The surface this nanobody covers on TusC, a sulfurtransferase complex subunit from Gammaproteobacteria, combines helices, strands and loops. It includes a cluster of aspartates, nonpolar patches built around prolines, and a helix bearing both polar and nonpolar side chains.

Target sequence: MNKPLFIQHRAPYQGYGALETLDALLVAAAFGQNPSVLFQGDGVWQLLPSQEAQLMGRTSVVAQLVALPLYDVDDIYVYEESLTARGLDVAQLALPVTRLKREEMAAFIAQHTPIIRF

Starting nanobody: QVQLVESGGALVQPGGSLRLSCAASGRSISDFNMRWYRQAPGKEREWVAYIPYNGRTTLYEDSVKGRFTISRDDARNTVYLQMNSLKPEDTAVYYCAATHTSYNGKETYWGQGTQVTVSS

Co-folded model of the target and the binder:
Amino acid sequence: MNKPLFIQHRAPYQGYGALETLDALLVAAAFGQNPSVLFQGDGVWQLLPSQEAQLMGRTSVVAQLVALPLYDVDDIYVYEESLTARGLDVAQLALPVTRLKREEMAAFIAQHTPIIRF
Amino acid sequence: QVQLVESGGALVQPGGSLRLSCAASGRSISDFNMRWYRQAPGKEREWVAYIPYNGRTTLYEDSVKGRFTISRDDARNTVYLQMNSLKPEDTAVYYCAATHTSYNGKETYWGQGTQVTVSS
């Protein structure tokens, strides 16, 4: 079974990579591909409630992320060590996620094809 | 492993209110994301409302925003849909769905539905 994995690894305002990955994720979901999205590295910052996007006049990444359930995207994962390294806890996140431990990462990624990372 | 039973569907007049319940059994829904869907005669099933397991951000289909409110009571293992200012176009069978996501992907459980009829 082909199940695409989209990897969000960039901060929400670090260029447009976060939005480009999100757009591709939504397209895959619209075609019924049941994609997963994994937040790791600086991508975990995308999951915080943001007050700054509106002030900066930019499209809010987190506002689009909280709408993912409208598109039946429920396979939302976060690498636990990326949160810990940044002093973050799952209780601070704007949307529900499934945490992945270090030992689970390789097997989890191996379950997906293709892997898409911008 | 989760059974969902909807209740509270009835015949109501336009402008009326109704509260639907979705009682879960077999397993706690505290880790589940919950949705209400509806299916009108001759139409595709559409989602209506969503409440995540942490309760933080509820979402609504545009036509019901401001009229419907989804809520959850994890202690009673139950999800609710408060429907106000009902319109004939809200007539449908309403379904509850529960989704749990784990390392191995997601599982979704469905109820059998409850009929809501808004007479014009």

All structures and binding outcomes here are computed predictions, not laboratory measurements. Residues are numbered sequentially along each chain, without an antibody numbering scheme. Each variant is made from the running best, initially the starting nanobody, and compared with it.

Problem: Does predicted binding survive Ser102Arg intact?

Solution: No, it weakens. This CDR3 residue hydrogen-bonds to target Tyr77 through its backbone, so arginine simply keeps the bond serine makes. Binder Tyr103 gains contact with target Leu100, but binder Lys106 loses its packing and salt bridge with target Asp74, which may outweigh the gain.

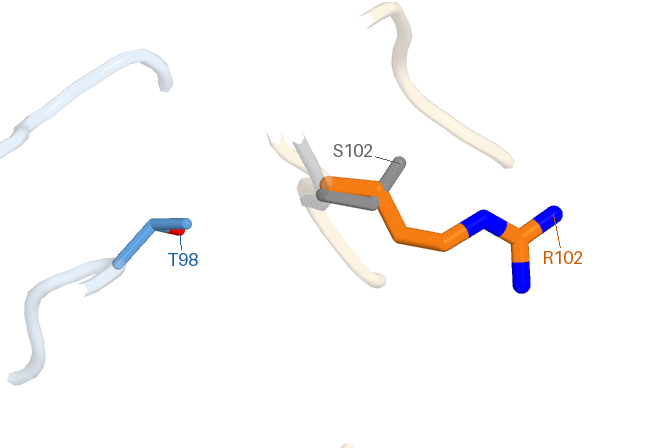
Ser102Arg near target Thr98, with the old side chain gray, the new one orange and the target blue. Each close-up shows one of several predicted models, with close polar atoms joined by dashes; a bond that most other predictions lack is treated as absent in the text.

Problem: Is the modelled effect of Tyr103Pro on affinity enhancing, neutral or detrimental?

Solution: Enhancing. Tyrosine at this CDR3 position rests against target Glu104, whereas proline also meets Thr98 and Leu100. Its compact ring probably fits closer to the target strand and may steady the loop. Tyr103Pro is carried forward.

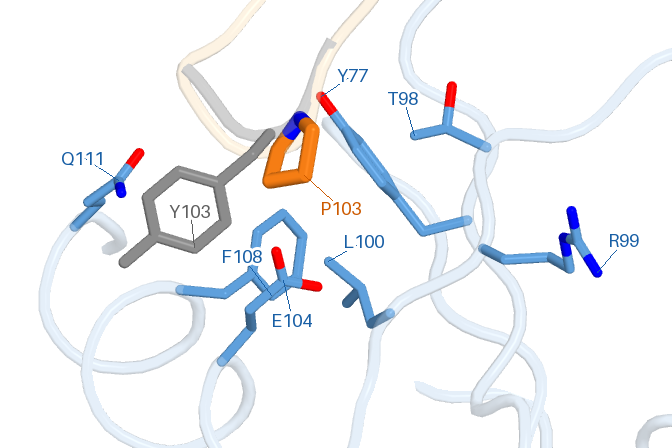
Tyr103Pro among target Tyr77, Thr98, Leu100 and Glu104.

Problem: Is Pro52Leu worth synthesizing for tighter binding?

Solution: No, it is predicted to bind far worse. Binder Pro52 in CDR2 lies against target Pro96, while the leucine variant cannot be placed reliably on the target. Proline may supply both a close fit and a loop shape that leucine cannot maintain.

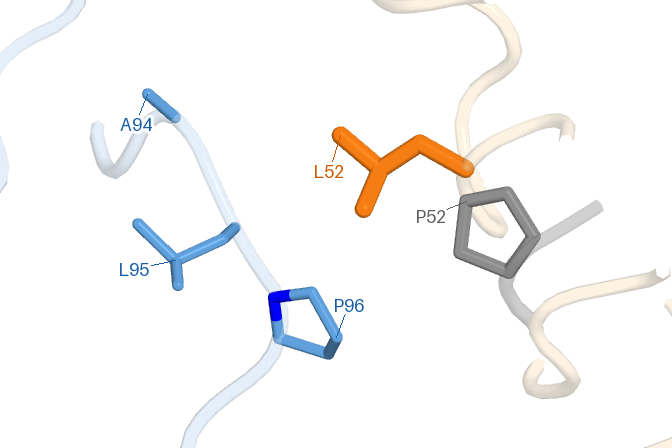
Pro52Leu beside target Ala94, Leu95 and Pro96.

Problem: Does Thr99Tyr leave the computed affinity intact?

Solution: No, it drops. Threonine in CDR3 sits against target Asp74, which tyrosine only grazes, and binder Lys106 loses its hydrogen bond to the backbone of target Asp72. The ring may be too bulky beside this acidic loop.

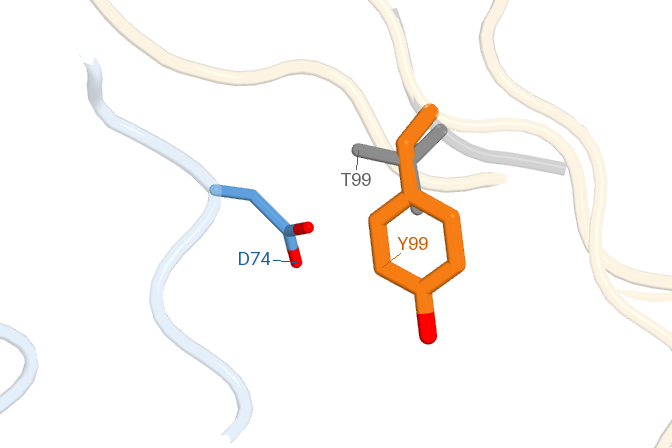
Thr99Tyr next to target Asp74.

Problem: Does Tyr53Trp do anything to predicted binding?

Solution: Not really, it is about neutral. Either aromatic side chain in CDR2 leans on target Pro96, and the larger one finds no additional partner. The running best keeps tyrosine.

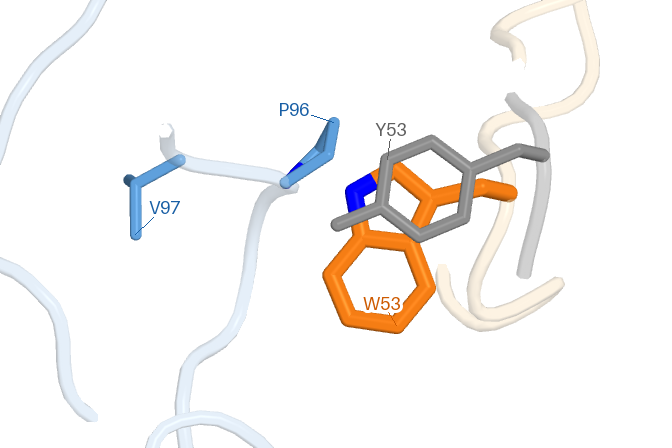
Tyr53Trp with target Pro96 and Val97.

Problem: Does modelled binding survive Arg35Ser/Asn104Gln intact?

Solution: No, it weakens greatly, and no dependable bound arrangement emerges. In the running best, Arg35 in CDR1 forms salt bridges with target Asp72 and Asp74 and hydrogen-bonds to the backbone of Pro69. Binder Asn104 in CDR3 only brushes target Gln111. Losing arginine is the likelier cause, though the paired edits cannot establish that.

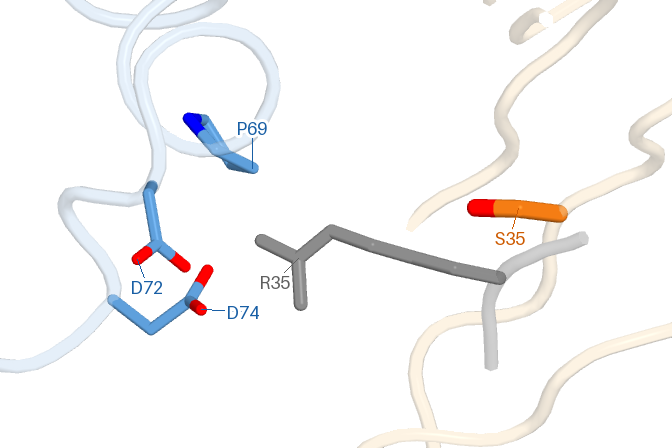
Arg35Ser facing target Pro69, Asp72 and Asp74.

Problem: Is Arg35Leu/Ser102Tyr enhancing, neutral or detrimental for predicted affinity?

Solution: Strongly detrimental, with the binder's placement left uncertain. Leucine cannot replace arginine's salt bridges to the target aspartates. Tyrosine could in principle retain serine's backbone bond to target Tyr77, but its own effect cannot be separated here.

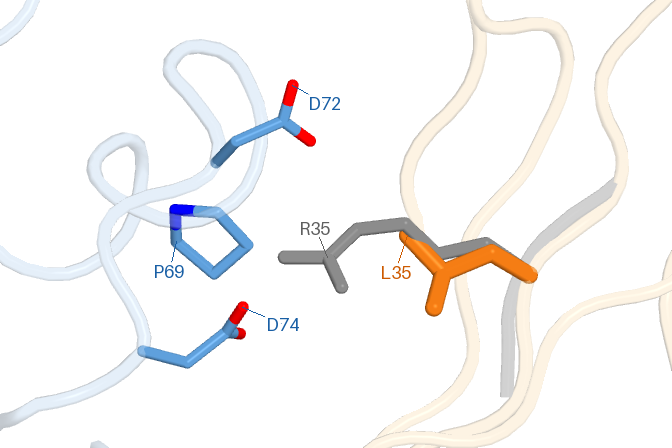
Arg35Leu, laid onto the earlier design's pose, near target Pro69, Asp72 and Asp74.

Problem: Is Tyr50Ile/Asn104Tyr worth making if the goal is tighter binding?

Solution: No, it is expected to bind worse. In CDR2, isoleucine keeps tyrosine's contact with target Pro69 and adds Leu70, while binder Arg56 picks up target Ala94. However, binder position 104 loses its light touch on target Gln111, and binder Lys106 stops packing against target Asp75. These mixed changes do not single out either edit.

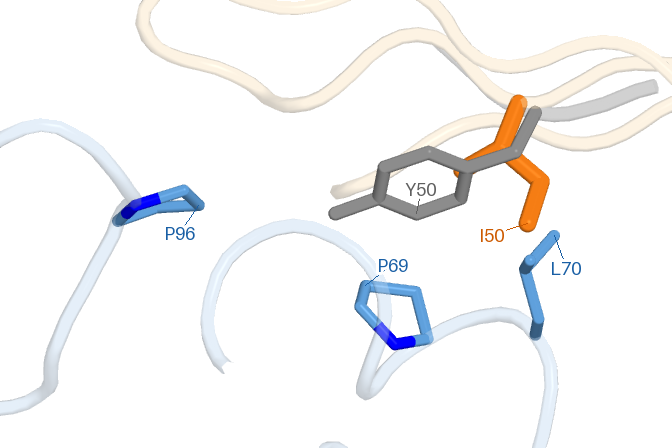
Tyr50Ile beside target Pro69, Leu70 and Pro96.

Problem: Does Arg35Leu alone leave predicted affinity intact?

Solution: No, it falls sharply, and the model finds no convincing complex. This edit therefore suffices for a large loss without Ser102Tyr. Target Asp72 and Asp74 apparently need a positive partner, and leucine offers neither that charge nor a side-chain hydrogen bond to the backbone of target Pro69.

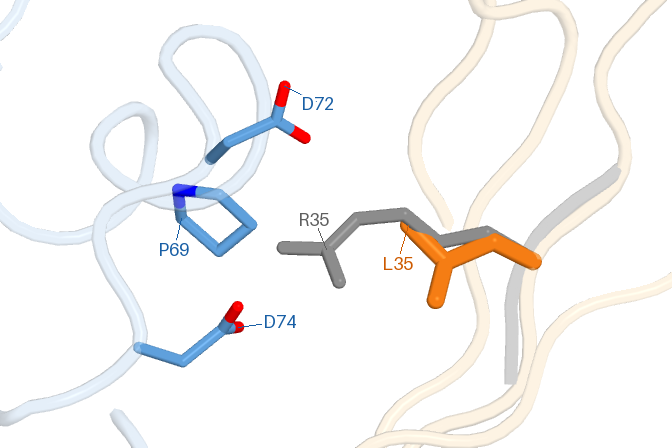
Arg35Leu superimposed on the earlier design's pose, with target Pro69, Asp72 and Asp74.

Problem: Does Arg35Asn/Pro103Lys do anything to computed binding?

Solution: Yes, it weakens it severely, leaving no trustworthy pose. Asparagine is polar but uncharged and shorter than arginine, so it cannot reproduce the salt bridges. Lysine meanwhile replaces the proline that fits against target Thr98, Leu100 and Glu104. The result matches the other losses of binder Arg35, although both edits may contribute.

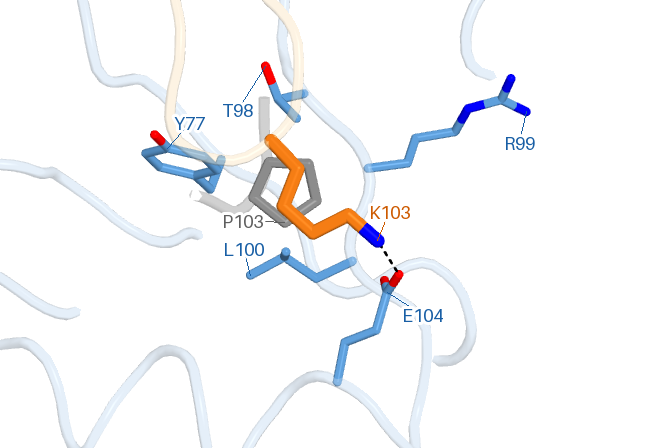
Pro103Lys among target Tyr77, Thr98, Leu100 and Glu104.

Problem: Does predicted binding survive Tyr53Val?

Solution: Yes, essentially intact. Valine contacts target Pro96 as tyrosine does. Together with the tryptophan variant, this suggests that nonpolar surface matters more here than size or aromaticity. The edit is not kept.

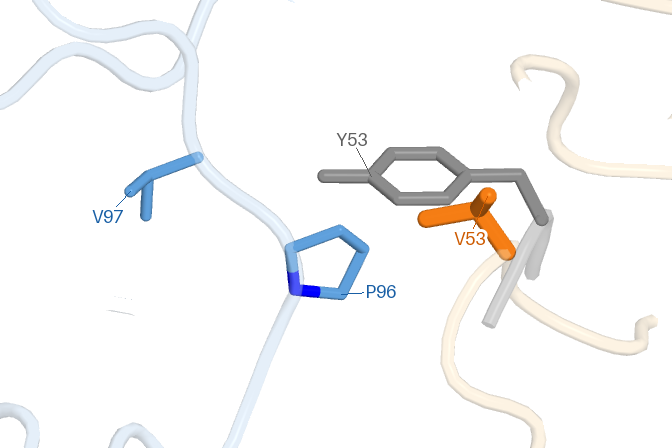
Tyr53Val beside target Pro96 and Val97.

Problem: How should the modelled effect of Asn104Thr on affinity be classified?

Solution: Neutral. Both small polar side chains only skim target Gln111, so there seems little to gain or lose. The running best still carries only Tyr103Pro.

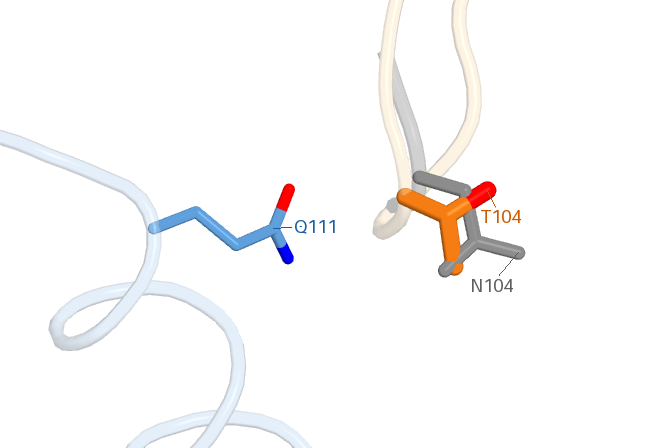
Asn104Thr near target Gln111.

Problem: Is Arg56Gly/Pro103Met worth synthesizing for tighter binding?

Solution: Yes, likely so, as predicted binding improves. Glycine in CDR2 gives up arginine's hydrogen bonds to the backbone of target Ala91 and Leu93 and has no lasting contact. Methionine keeps target Glu104 and trades Thr98 and Leu100 for Phe108, whose ring suits a flexible, sulfur-containing chain. Binder Lys106 also gains a backbone hydrogen bond to target Asp75. Neither edit can take sole credit, and both are carried forward.

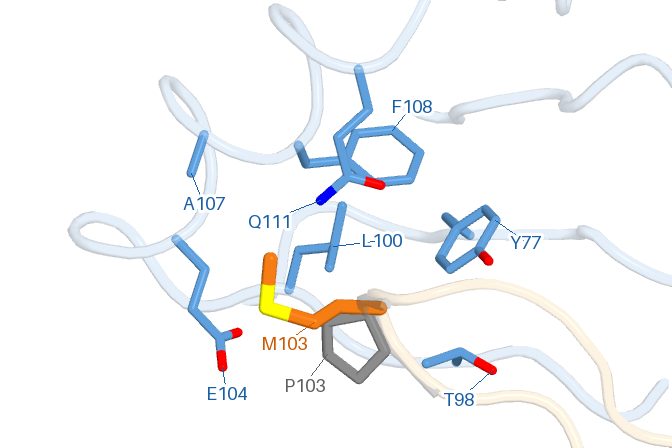
Pro103Met with target Thr98, Leu100, Glu104, Ala107 and Phe108.

Problem: Does Tyr50Gly leave the expected affinity intact?

Solution: No, it drops steeply, and the binder has no well-defined position on the target. Glycine removes the side chain that covers target Pro69, probably leaving a gap and perhaps loosening the CDR2 backbone.

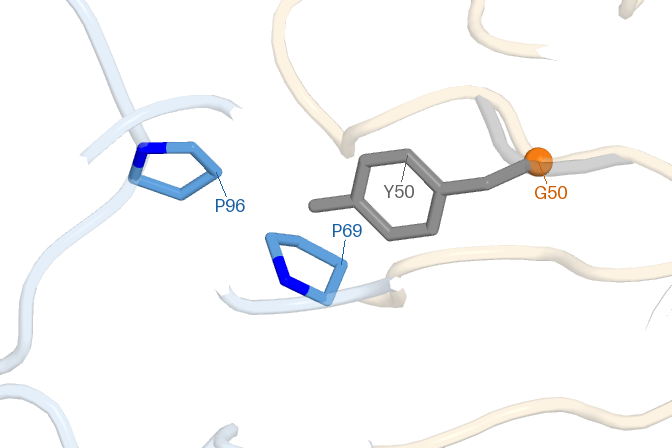
Tyr50Gly, laid onto the earlier design's pose, near target Pro69 and Pro96.

Problem: Does Leu59Ile change predicted binding at all?

Solution: Yes, it weakens it. Leucine in CDR2 spans target Pro69 and Leu70, while isoleucine reaches only Leu70. Both are nonpolar and equal in size, so the position of the branch probably makes the difference.

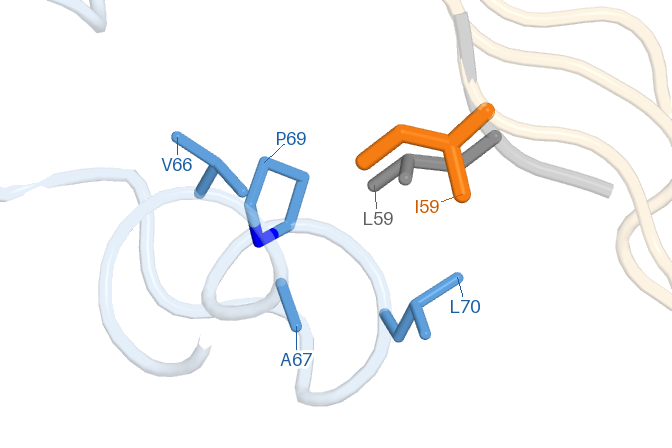
Leu59Ile alongside target Val66, Ala67, Pro69 and Leu70.

Problem: Does computed binding survive Thr101Val intact?

Solution: Yes, and it improves. Threonine in CDR3 hydrogen-bonds to the backbone of target Asp74, touches Tyr77 and bonds to Thr98 through its own backbone. Valine loses both bonds but nestles against Asp74 and Tyr77, while binder Lys106 stops packing against Asp74. Swapping a hydroxyl for a methyl preserves the shape, so the site seems to favor nonpolar contact. Thr101Val joins the running best.

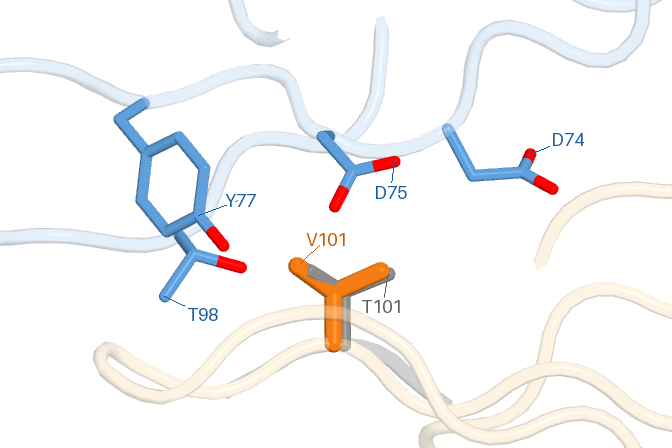
Thr101Val among target Asp74, Asp75, Tyr77 and Thr98.

Problem: Is the predicted effect of Met103Pro enhancing, neutral or detrimental?

Solution: Neutral. Methionine now lies along target Glu104, Ala107 and Phe108. Proline instead meets Thr98, Leu100 and Glu104, and binder Asn104 loses the hydrogen bond it now makes to target Gln111. The two arrangements appear comparable, which cautions against crediting methionine alone for the earlier paired gain. Methionine stays.

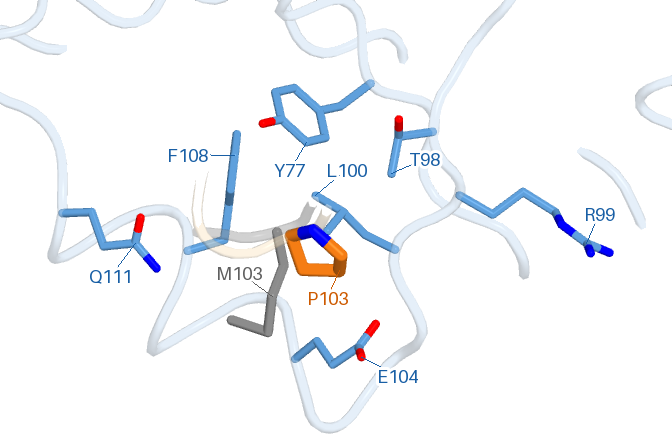
Met103Pro with target Thr98, Leu100, Glu104, Phe108 and Gln111.

Problem: Is Tyr53Trp/Val101Leu worth making for tighter binding?

Solution: No, it is modelled to bind far worse, without a credible docked arrangement. In the running best, Tyr53 contacts target Pro96 and hydrogen-bonds to the backbone of Val97. Since Tyr53Trp is neutral in an earlier background, suspicion falls on leucine, which may crowd target Asp74 and Tyr77 where valine fits. Val101Leu is not tested alone, however.

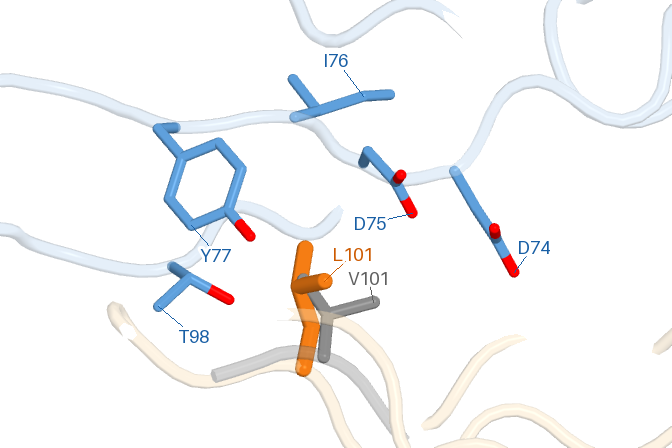
Val101Leu among target Asp74, Asp75, Tyr77 and Thr98.

Problem: Does Asn104His leave predicted affinity intact?

Solution: Yes, it is about the same. Asparagine's hydrogen bond to target Gln111 gives way to a glancing contact from histidine, suggesting that this bond contributes little. The running best is unchanged.

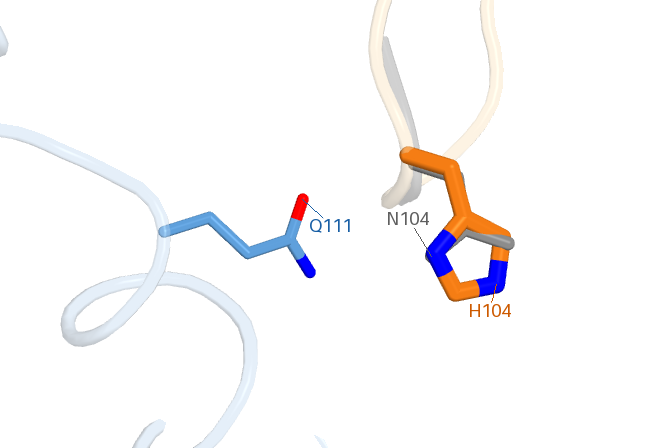
Asn104His next to target Gln111.

The best design overall carries Arg56Gly/Thr101Val/Tyr103Met relative to the start. It ranks far above the starting nanobody in predicted binding, and its interface is modelled with moderate confidence.

Final nanobody: QVQLVESGGALVQPGGSLRLSCAASGRSISDFNMRWYRQAPGKEREWVAYIPYNGGTTLYEDSVKGRFTISRDDARNTVYLQMNSLKPEDTAVYYCAATHVSMNGKETYWGQGTQVTVSS

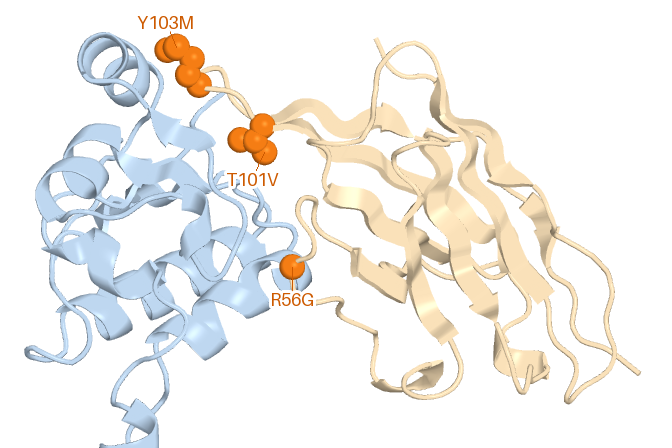
The final complex, with the target pale blue, the binder pale orange and the side chains that differ from the start as orange spheres.

For this surface of TusC, the predictions favor positive charge facing the acidic loop. Binder Arg35 pairs with target Asp72 and Asp74, and every variant lacking it fares far worse. Binder Lys106, never itself edited, pairs with target Asp75 in the final design.

They also favor closely fitted packing around the target's prolines: binder Tyr50 and Leu59 against target Pro69, and binder Pro52 against target Pro96. In CDR3, the preferred residues are a small threonine at 99, a compact nonpolar valine at 101, serine over arginine at 102, and methionine or proline at 103. Binder position 53 accepts tyrosine, tryptophan or valine, and 104 accepts asparagine, threonine or histidine. Glycine at 56 is supported only as part of a paired edit.

The predictions argue against removing the binder's charge at 35, stripping the side chain from 50, putting leucine at 52, shifting the branch at 59, or adding bulk at 99 and probably 101.